A glutamate on a loop, flanked by two leucines on one side and an isoleucine and a proline on the other, marks this site on the bacterial competence protein TfoX. The binder is an antibody Fv. Its structures and changes in binding are all predictions, and none comes from an experiment.

Target: MKNLGPKSREWLASVGVHSWDDVARLGVVETYKMVKEAYPEKVTLNMLYGLQAGLLEIPWNELPQDIKDELKRQVEEM

Starting Fv: VH: QVQLVQSGAEVAKPGTSVKLSCKASGYTLTGGLVQWVKQRPGQGLEWIGTILLVNGVTGYAQKFQGKATLTADKSSKTVYMHLSSLASEDSAVYYCARYMSDDGSYELYWGQGTSVTVSS VL: DIVMTQSHLSMSTSLGDPVSITCKASQDISTSLAWYQQKPGQSPRRLIYSASSRAIGVPDRFTGSGAGTDFTFTISSVQAEDLAVYYCQQNYSFYPTFGGGTKLEIK

A model of the two together, with the target as the first chain:
């Protein structure tokens, strides 16, 4: 999975996520929750934002803030 | 090697439509987004809209809703913009832009622009 | 819509002099601001992103600063090839908007 660090890829693989197609099928929020549940002390909101930026094929630090706010809202409401 | 290549210049009559294309090469994912920008002669840049290649979702500036329609063909890495009901104010250069990767990092690339001239 | 305002339509400067171009956002956009250069007859080129980060291959003489609503783009020593129109753009929103542009003229 391009644009993710080796630790993020390891954590995603441990919950059955091996490709960007897997992330697109599951959804960013659901994928984040799966890895956050498996690694609650390691996984941060940066993983959530990184998953979305990876699907959009944009640099991590250029993800629009309104998208980050909406993703955070969805995660916090569940 | 990484390029955005846009279709050739268009001359059209008022009330007709045109379909412009923007083709990417050298990117490494099937997803991504493509933005379109309008520039009238001697004027500034206007964002038209964006299409997400992963699912075809679009967002448009309100001014261009009903005027522009973005579609994509992921297998050919080509994005299309359809401009409907052409009028003189649609005469402009139209650019596409996206992030693309040729060495593992994304950089922002712009197409060369397509000139549309609407004349009666 | 987030309105981006560049108060000067044009500016004149001399080779080797510094110049600063300003941009004001209609709301707080944090540092989600880019600066573009468009030379005559060419496509736009992004020089600065995230208010102050230079894009790859952009010379050190181009800098950006600011946060919130007030942003500044500076060329520390103007070169002849810097003749262009400069645009700010917010990408705080998924619906980006450009400033009206500032044309740099060289005396």
């Amino acid at each position: 999975m391009k644009n993710l660090g080796p630790k993020s890829r390891e954590w995603l693989a441990s919950v059955g996520v091996h490709s960007w197609d897997d992330v697109a099928r599951l959804g960013v929020v659901e994928t984040y929750k799966m890895v956050k549940e498996a690694y609650p002390e390691k996984v941060t909101l940066n993983m959530l934002y990184g998953l979305q930026a990876g699907l959009l094929e944009i640099p991590w630090n250029e993800l629009p803030q309104d998208i980050k706010d909406e993703l955070k809202r969805q995660v916090e409401e569940m | 090697q990484v390029q955005l290549v846009q279709s050739g210049a268009e001359v059209a009559k008022p009330g007709t439509s045109v379909k412009l294309s923007c083709k990417a090469s050298g990117y490494t994912l099937t997803g991504g987004l493509v933005q379109w920008v309008k520039q009238r002669p001697g004027q500034g840049l206007e964002w038209i809209g964006t299409i997400l290649l992963v699912n075809g979702v679009t967002g448009y500036a309100q001014k261009f809703q009903g005027k522009a329609t973005l579609t994509a063909d992921k297998s050919s890495k080509t994005v299309y913009m359809h401009l409907s009901s052409l009028a003189s104010e649609d005469s402009a250069v139209y650019y596409c832009a996206r992030y693309m990767s040729d060495d593992g990092s994304y950089e922002l690339y712009w197409g060369q622009g397509t000139s549309v001239t609407v004349s009666s | 819509d987030i309105v981006m305002t560049q108060s000067h339509l044009s500016m004149s400067t001399s080779l080797g002099d510094p110049v600063s171009i300003t941009c004001k956002a209609s709301q707080d956009i944090s540092t989600s601001l880019a600066w573009y250069q468009q030379k005559p007859g060419q496509s736009p080129r992004r020089l600065i992103y995230s208010a102050s980060s230079r894009a790859i291959g952009v010379p050190d003489r181009f800098t950006g600063s600011g946060a919130g609503t007030d942003f500044t783009f500076t060329i520390s020593s103007v070169q002849a090839e810097d003749l262009a129109v400069y645009y700010c753009q917010q990408n705080y929103s998924f619906y980006p908007t450009f400033g009206g542009g500032t044309k740099l003229e060289i005396k």

H: and L: mark the heavy and light chains, each numbered sequentially rather than by an antibody scheme. Unprefixed residues are the target's. Each mutant is made from and compared with the template, the best design so far.

What happens with H: tyrosine 27 to leucine, H: leucine 33 to isoleucine and L: tyrosine 92 to glycine? H:Tyr27 grazes Glu57, H:Leu33 packs against Leu56 and Ile58, and L:Tyr92 rests on Gln65, with backbone bonds to it and Asp66.

Result: Predicted affinity falls sharply. H:Ile33 keeps its contacts, but L:Gly92 loses Gln65 and L:Ser93 loses its bond to Asp66. Flexible glycine may loosen CDR-L3.

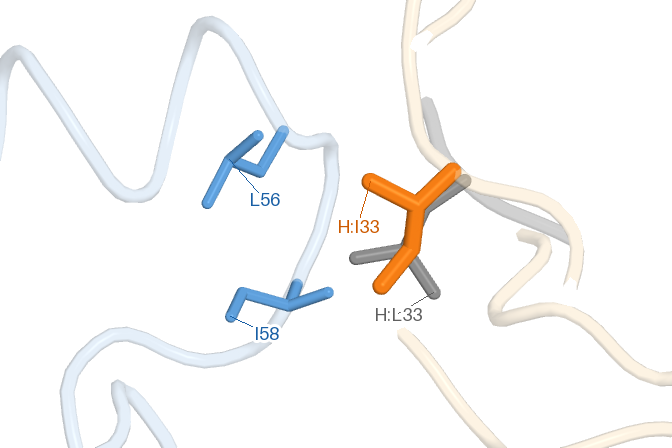
H: leucine 33 to isoleucine beside Leu56 and Ile58, with the old side chain gray, the new orange and the target blue. In every panel, a dashed line is a polar contact in that particular model; the description keeps to bonds found in a majority of the models.

What about H: serine 101 to aspartate, H: aspartate 102 to glutamate and L: proline 96 to valine? Only H:Ser101, in CDR-H3, reaches the target, brushing Lys2.

Result: This mutant is predicted to strengthen binding and becomes the template. H:Asp101 forms a salt bridge with Lys2, a plausible contributor, while the other two make no lasting contact.

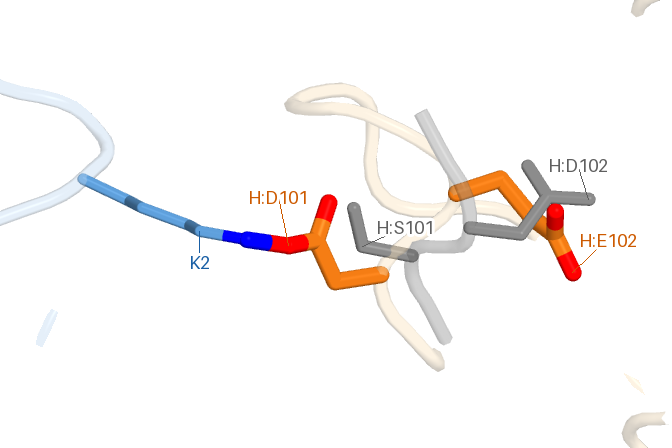
H: serine 101 to aspartate and H: aspartate 102 to glutamate, with Lys2.

How do H: tyrosine 99 to isoleucine, L: serine 93 to alanine and L: phenylalanine 94 to methionine fare? H:Tyr99 lies against Ile58 and Pro59 and hydrogen-bonds to Glu62. L:Ser93 bonds to Asp66, as does the backbone of L:Phe94, which packs against Ile67.

Result: The predicted loss is large. No reliable pose emerges, leaving the cause open.

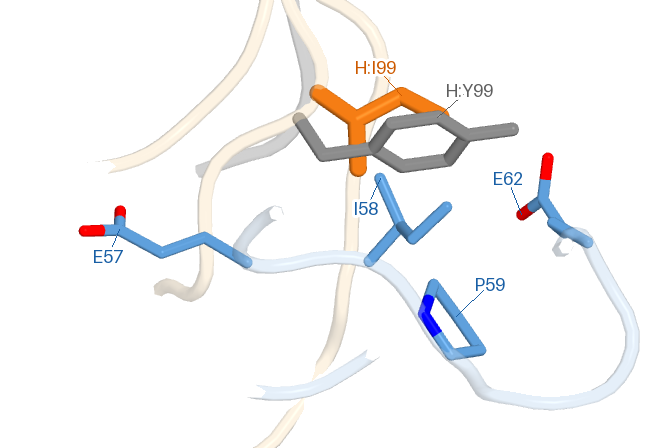
H: tyrosine 99 to isoleucine, with Glu57, Ile58, Pro59 and Glu62.

What follows from H: tyrosine 99 to glutamine, L: tyrosine 92 to arginine and L: tyrosine 95 to valine? The first tyrosine spans Ile58, Pro59 and Glu62, the second holds Gln65 and Asp66, and the third skims Asp66.

Result: Predicted binding is much weaker. H:Gln99 keeps only Ile58, L:Arg92 loses Asp66, and the Lys2 salt bridge breaks. These scattered losses seem to outweigh a few new contacts.

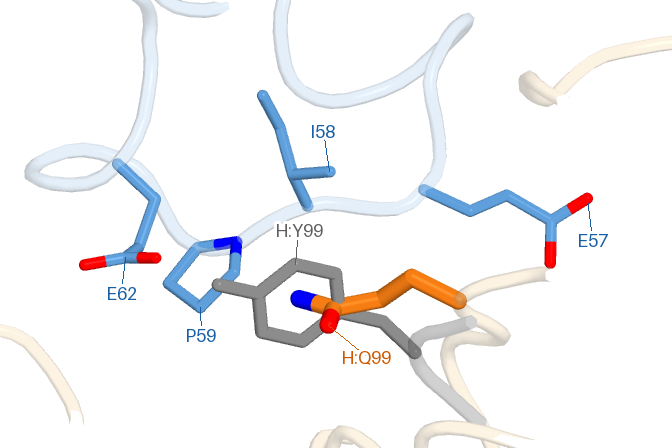
H: tyrosine 99 to glutamine, with Glu57, Ile58, Pro59 and Glu62.

And H: tyrosine 99 to phenylalanine, H: tyrosine 106 to isoleucine and L: serine 50 to tyrosine? H:Tyr99 bonds to Glu62, H:Tyr106 covers Asn3 and Glu57 through Pro59, and L:Ser50 in CDR-L2 grazes Asn61 and Glu62.

Result: Predicted affinity falls. H:Phe99 still packs but lacks the bonding hydroxyl, although L:Asn91 gains a bond to Glu62. H:Ile106 misses Asn3 and Glu57, perhaps too small to cover the loop.

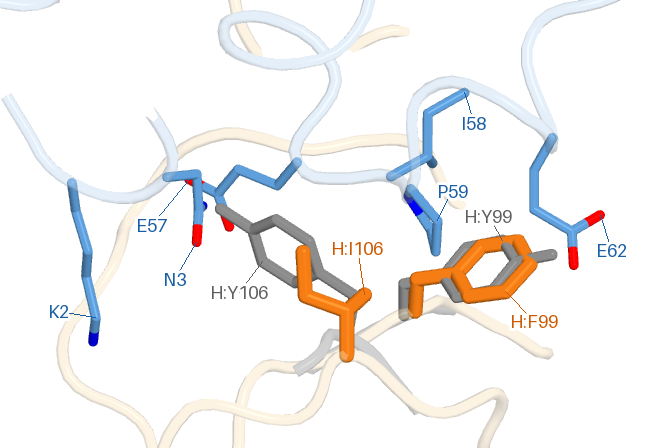
H: tyrosine 99 to phenylalanine and H: tyrosine 106 to isoleucine, with Lys2, Asn3, Glu57 through Pro59, and Glu62.

What do H: glycine 32 to aspartate, H: aspartate 101 to glutamate and L: serine 50 to methionine do? H:Gly32 in CDR-H1 sits near Leu55 through Glu57, H:Asp101 pairs with Lys2, and L:Ser50 skims Asn61 and Glu62.

Result: They are predicted to weaken binding greatly. H:Glu101 keeps Lys2 and L:Met50 meets Asn61, but H:Asp32 puts negative charge beside Glu57. Repulsion may explain why Glu57 loses its bonds to H:Gly31 and H:Arg98.

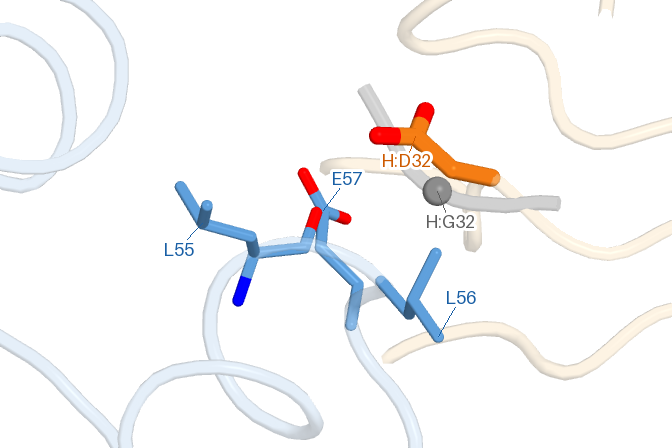
H: glycine 32 to aspartate, with Leu55, Leu56 and Glu57.

What comes of H: leucine 52 to phenylalanine and H: tyrosine 106 to histidine? H:Leu52 in CDR-H2 touches Leu56, while H:Tyr106 covers Asn3 and Glu57 through Pro59.

Result: A large loss is predicted. H:Phe52 keeps Leu56, but H:His106 retains only Pro59, and the Lys2 salt bridge disappears. The smaller, more polar ring probably covers the loop poorly.

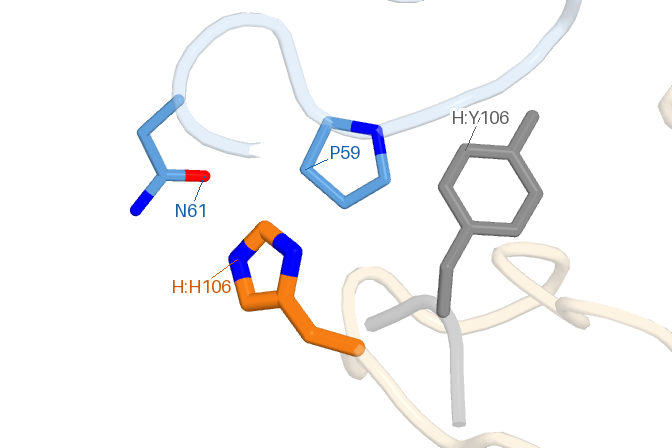
H: tyrosine 106 to histidine near Pro59 and Asn61, with the old binder overlaid on the new pose.

How about H: tyrosine 106 to glutamate and L: serine 50 to asparagine? The tyrosine lies across Asn3 and the Glu57 loop, and the serine is just within reach of Asn61 and Glu62.

Result: The pair is predicted to weaken binding. L:Asn50 bonds to the Asn61 backbone, but H:Glu106 touches only Pro59. A carboxylate likely suits this partly oily, partly acidic surface poorly.

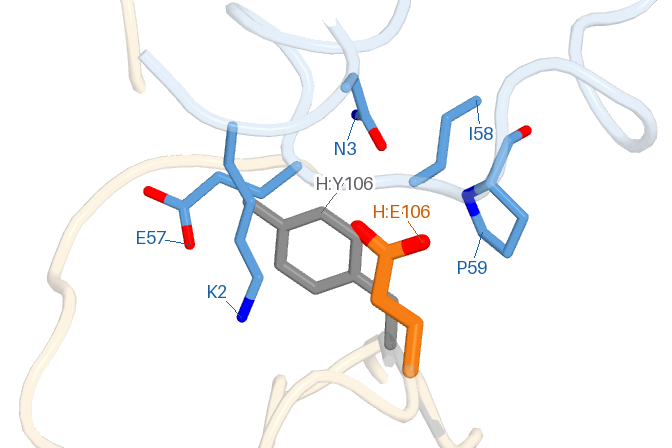
H: tyrosine 106 to glutamate, with Lys2, Asn3 and Glu57 through Pro59.

What happens with H: threonine 30 to isoleucine, H: tyrosine 99 to leucine and L: asparagine 91 to aspartate? H:Thr30 bonds to Glu57, H:Tyr99 spans Ile58, Pro59 and Glu62, and L:Asn91 bonds to the Glu62 backbone.

Result: Predicted affinity drops steeply. The pose is too uncertain to read, though removing hydrogen-bond donors and adding an acid near Glu62 could both hurt.

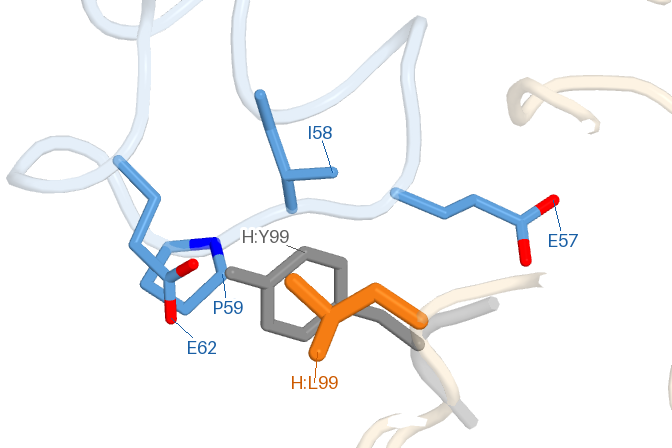
H: tyrosine 99 to leucine, with Glu57, Ile58, Pro59 and Glu62.

What of H: leucine 33 to isoleucine, H: leucine 52 to phenylalanine and H: tyrosine 99 to arginine? The leucines touch Ile58 and Leu56 respectively, and the tyrosine spans Ile58, Pro59 and Glu62.

Result: This brings a large predicted loss. H:Arg99 pairs with Glu62 and H:Phe52 keeps Leu56, but H:Ile33 only grazes the target and H:Arg98 loses Glu57. The new salt bridge apparently cannot compensate.

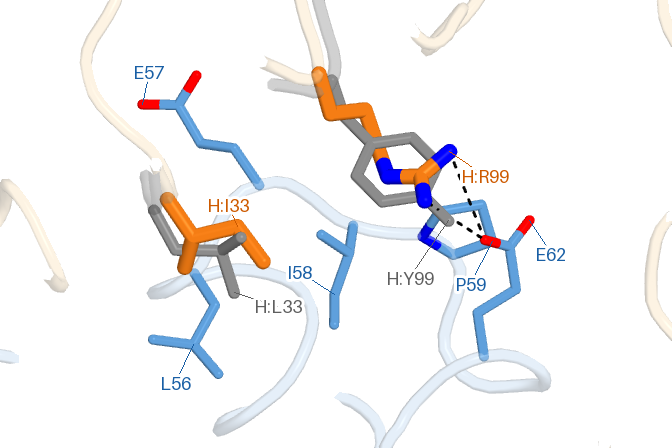
H: tyrosine 99 to arginine and H: leucine 33 to isoleucine, with Leu56 through Pro59 and Glu62.

How do H: tyrosine 27 to arginine and H: aspartate 101 to glutamate compare? H:Tyr27 brushes Glu57, and H:Asp101 pairs with Lys2.

Result: Predicted affinity is about unchanged, and the template stays. H:Arg27 makes no stable contact, and H:Glu101 keeps the salt bridge, so either acid seems to reach Lys2.

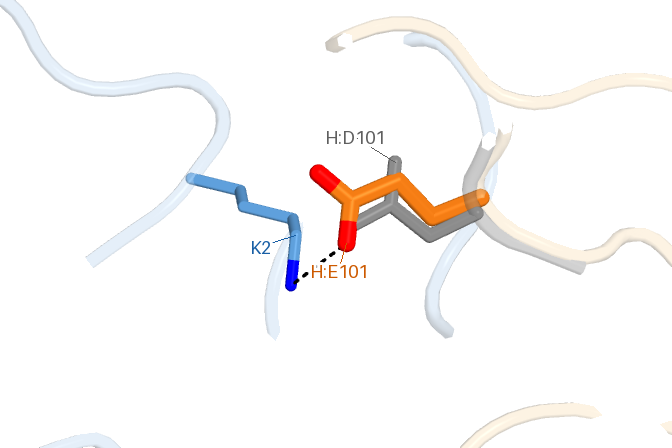
H: aspartate 101 to glutamate, with Lys2.

What follows from H: glycine 31 to phenylalanine and H: tyrosine 99 to leucine? H:Gly31 offers Glu57 a backbone bond, while H:Tyr99 spans Ile58, Pro59 and Glu62.

Result: Predicted affinity rises, and this mutant becomes the template. H:Phe31 packs against Trp20, Asp21, Leu55 and Glu57, and L:Phe94 gains Pro64. H:Leu99 keeps only Ile58, so the new aromatic packing probably outweighs what the tyrosine supplied.

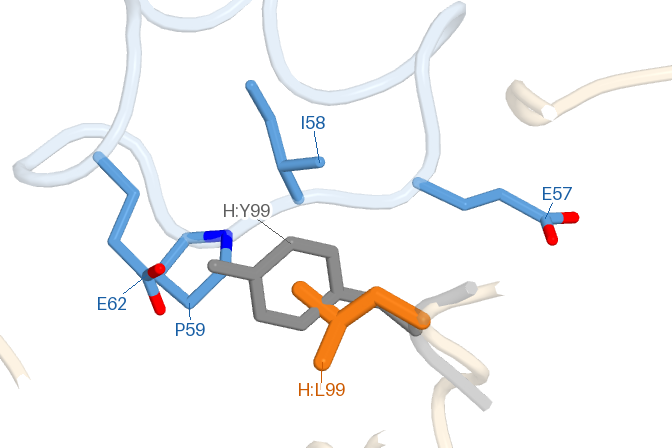
H: tyrosine 99 to leucine, with Glu57, Ile58, Pro59 and Glu62.

And H: leucine 52 to isoleucine, H: leucine 99 to alanine and H: glutamate 107 to arginine? The leucines touch Leu56 and Ile58 respectively, and H:Glu107 has no regular partner.

Result: A gain is predicted, and all three enter the template. H:Ile52 keeps Leu56, H:Ala99 hardly reaches the target, and H:Arg107 stays clear. Glu62 gains packing from L:Tyr49 and hydrogen bonds from L:Ser50 and L:Asn91. Alanine may let the light chain approach, and arginine may favor the acidic site from a distance.

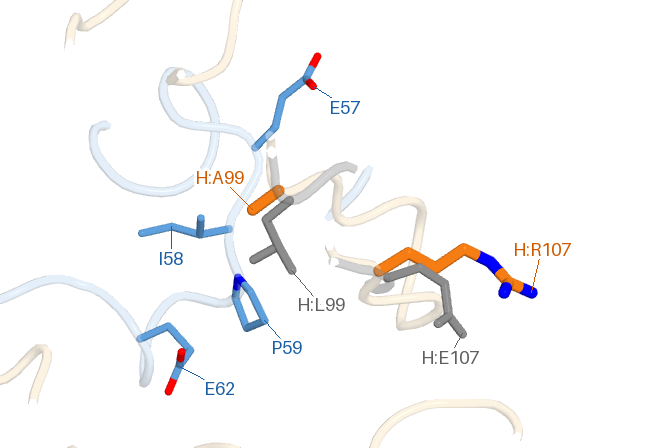
H: leucine 99 to alanine and H: glutamate 107 to arginine, with Glu57, Ile58, Pro59 and Glu62.

What do H: leucine 33 to arginine and L: serine 50 to isoleucine bring? H:Leu33 rests on Leu56, and L:Ser50 now bonds to Asn61 and Glu62.

Result: Predicted binding weakens greatly. H:Arg33 merely skims the hydrophobic patch, L:Ile50 packs without hydrogen bonds, and L:Asn91 loses Glu62. Both substitutions look chemically mismatched, despite a new salt bridge from H:Asp103 to Lys2.

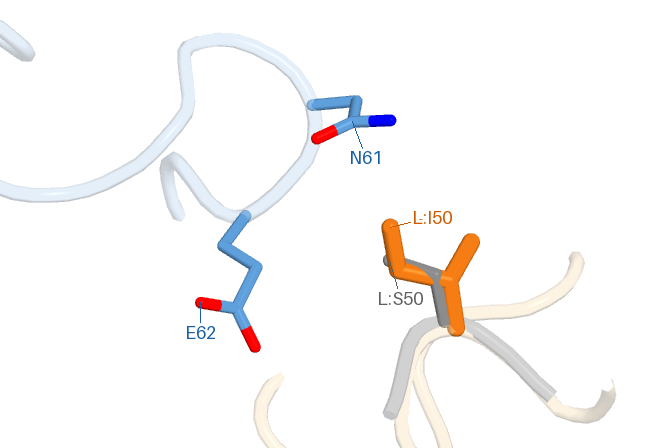
L: serine 50 to isoleucine, with Asn61 and Glu62.

What about L: tyrosine 92 to glutamine and L: serine 93 to valine? The tyrosine packs against Gln65, and the serine bonds to Asp66.

Result: Predicted affinity falls. L:Gln92 keeps only its backbone bond to Gln65, and L:Val93 touches Asp66 with no hydroxyl to offer. Either loss could be responsible.

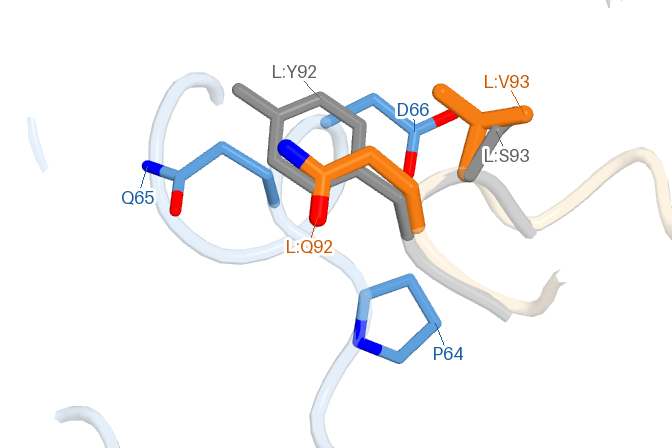
L: tyrosine 92 to glutamine and L: serine 93 to valine, with Pro64, Gln65 and Asp66.

How do H: phenylalanine 31 to tyrosine, H: tyrosine 106 to arginine and L: serine 50 to arginine fare? H:Phe31 occupies the Trp20 patch, H:Tyr106 covers Ile58 and Pro59 and bonds to Glu62, and L:Ser50 bonds to Asn61 and Glu62.

Result: The predicted loss is large. The binder adopts a different pose, with H:Tyr31 on Ala24, H:Arg106 paired with Glu57 and L:Arg50 away from Glu62. That shift obscures each substitution's share.

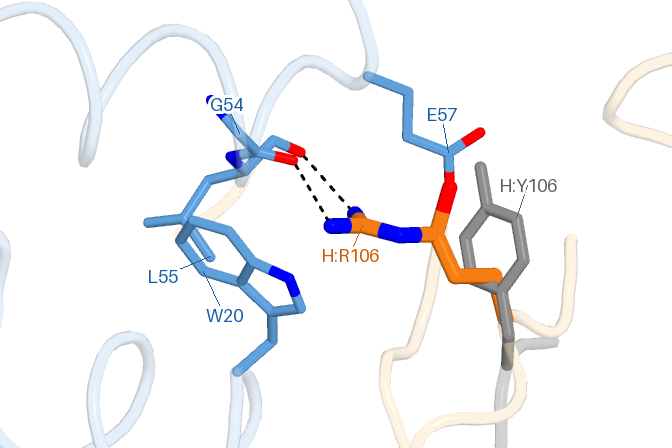
H: tyrosine 106 to arginine near Trp20, Gly54, Leu55 and Glu57, with the old binder overlaid on the new pose.

What comes of H: aspartate 101 to leucine and H: glycine 104 to alanine? H:Asp101 now packs against Ile58 and Pro59, with backbone bonds to Asn3 and Glu57. H:Gly104 brushes Asn3.

Result: Predicted binding holds level, and neither is kept. H:Ala104 has no lasting contact, and H:Leu101 preserves both backbone bonds, suggesting that charge matters little here in this template.

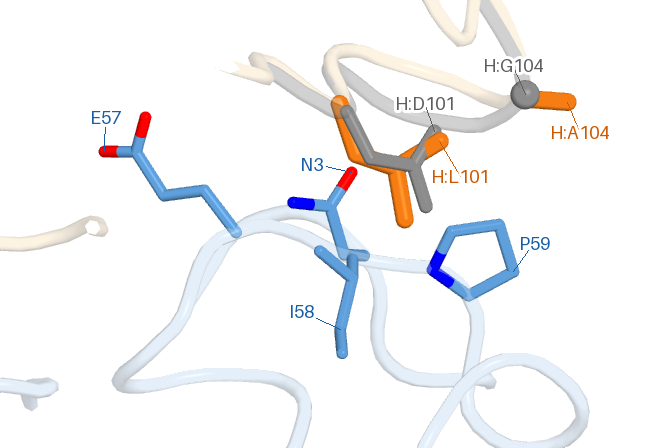
H: aspartate 101 to leucine and H: glycine 104 to alanine, with Asn3 and Glu57 through Pro59.

The best design carries H:Phe31, H:Ile52, H:Ala99, H:Asp101, H:Glu102, H:Arg107 and L:Val96. Its modelled interface is confident, and its predicted binding is far stronger than the starting Fv's.

Final Fv: VH: QVQLVQSGAEVAKPGTSVKLSCKASGYTLTFGLVQWVKQRPGQGLEWIGTIILVNGVTGYAQKFQGKATLTADKSSKTVYMHLSSLASEDSAVYYCARAMDEDGSYRLYWGQGTSVTVSS VL: DIVMTQSHLSMSTSLGDPVSITCKASQDISTSLAWYQQKPGQSPRRLIYSASSRAIGVPDRFTGSGAGTDFTFTISSVQAEDLAVYYCQQNYSFYVTFGGGTKLEIK

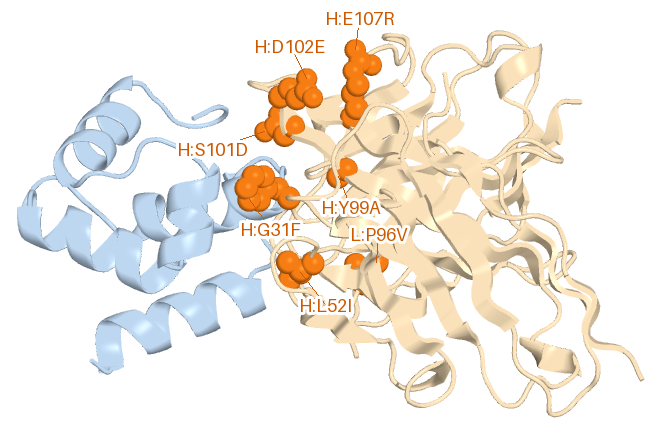
The final complex, with the target pale blue, the binder pale orange and side chains changed from the start as orange spheres.

What does this target want from a binder? Substitutions came in groups, so individual roles are inferred. The predictions favor hydrophobic packing from H:Phe31 near Trp20 and Leu55, H:Leu33 and H:Ile52 on Leu56, and H:Tyr106 over Ile58 and Pro59. They favor partners for the acids: H:Arg98 for Glu57, the small polar L:Ser50 and L:Asn91 for Glu62, and L:Ser93 for Asp66. The rings of L:Tyr92 and L:Phe94 cover Gln65 and Ile67. Position H:99 can be small once H:Phe31 is present, and H:101 tolerates an acid or leucine.

The predictions disfavor an acid beside Glu57 at H:32, charge against the leucine patch, bulk at L:50, and giving up the tyrosines at H:106 and L:92. A new salt bridge does not appear worth disrupting the surrounding contacts.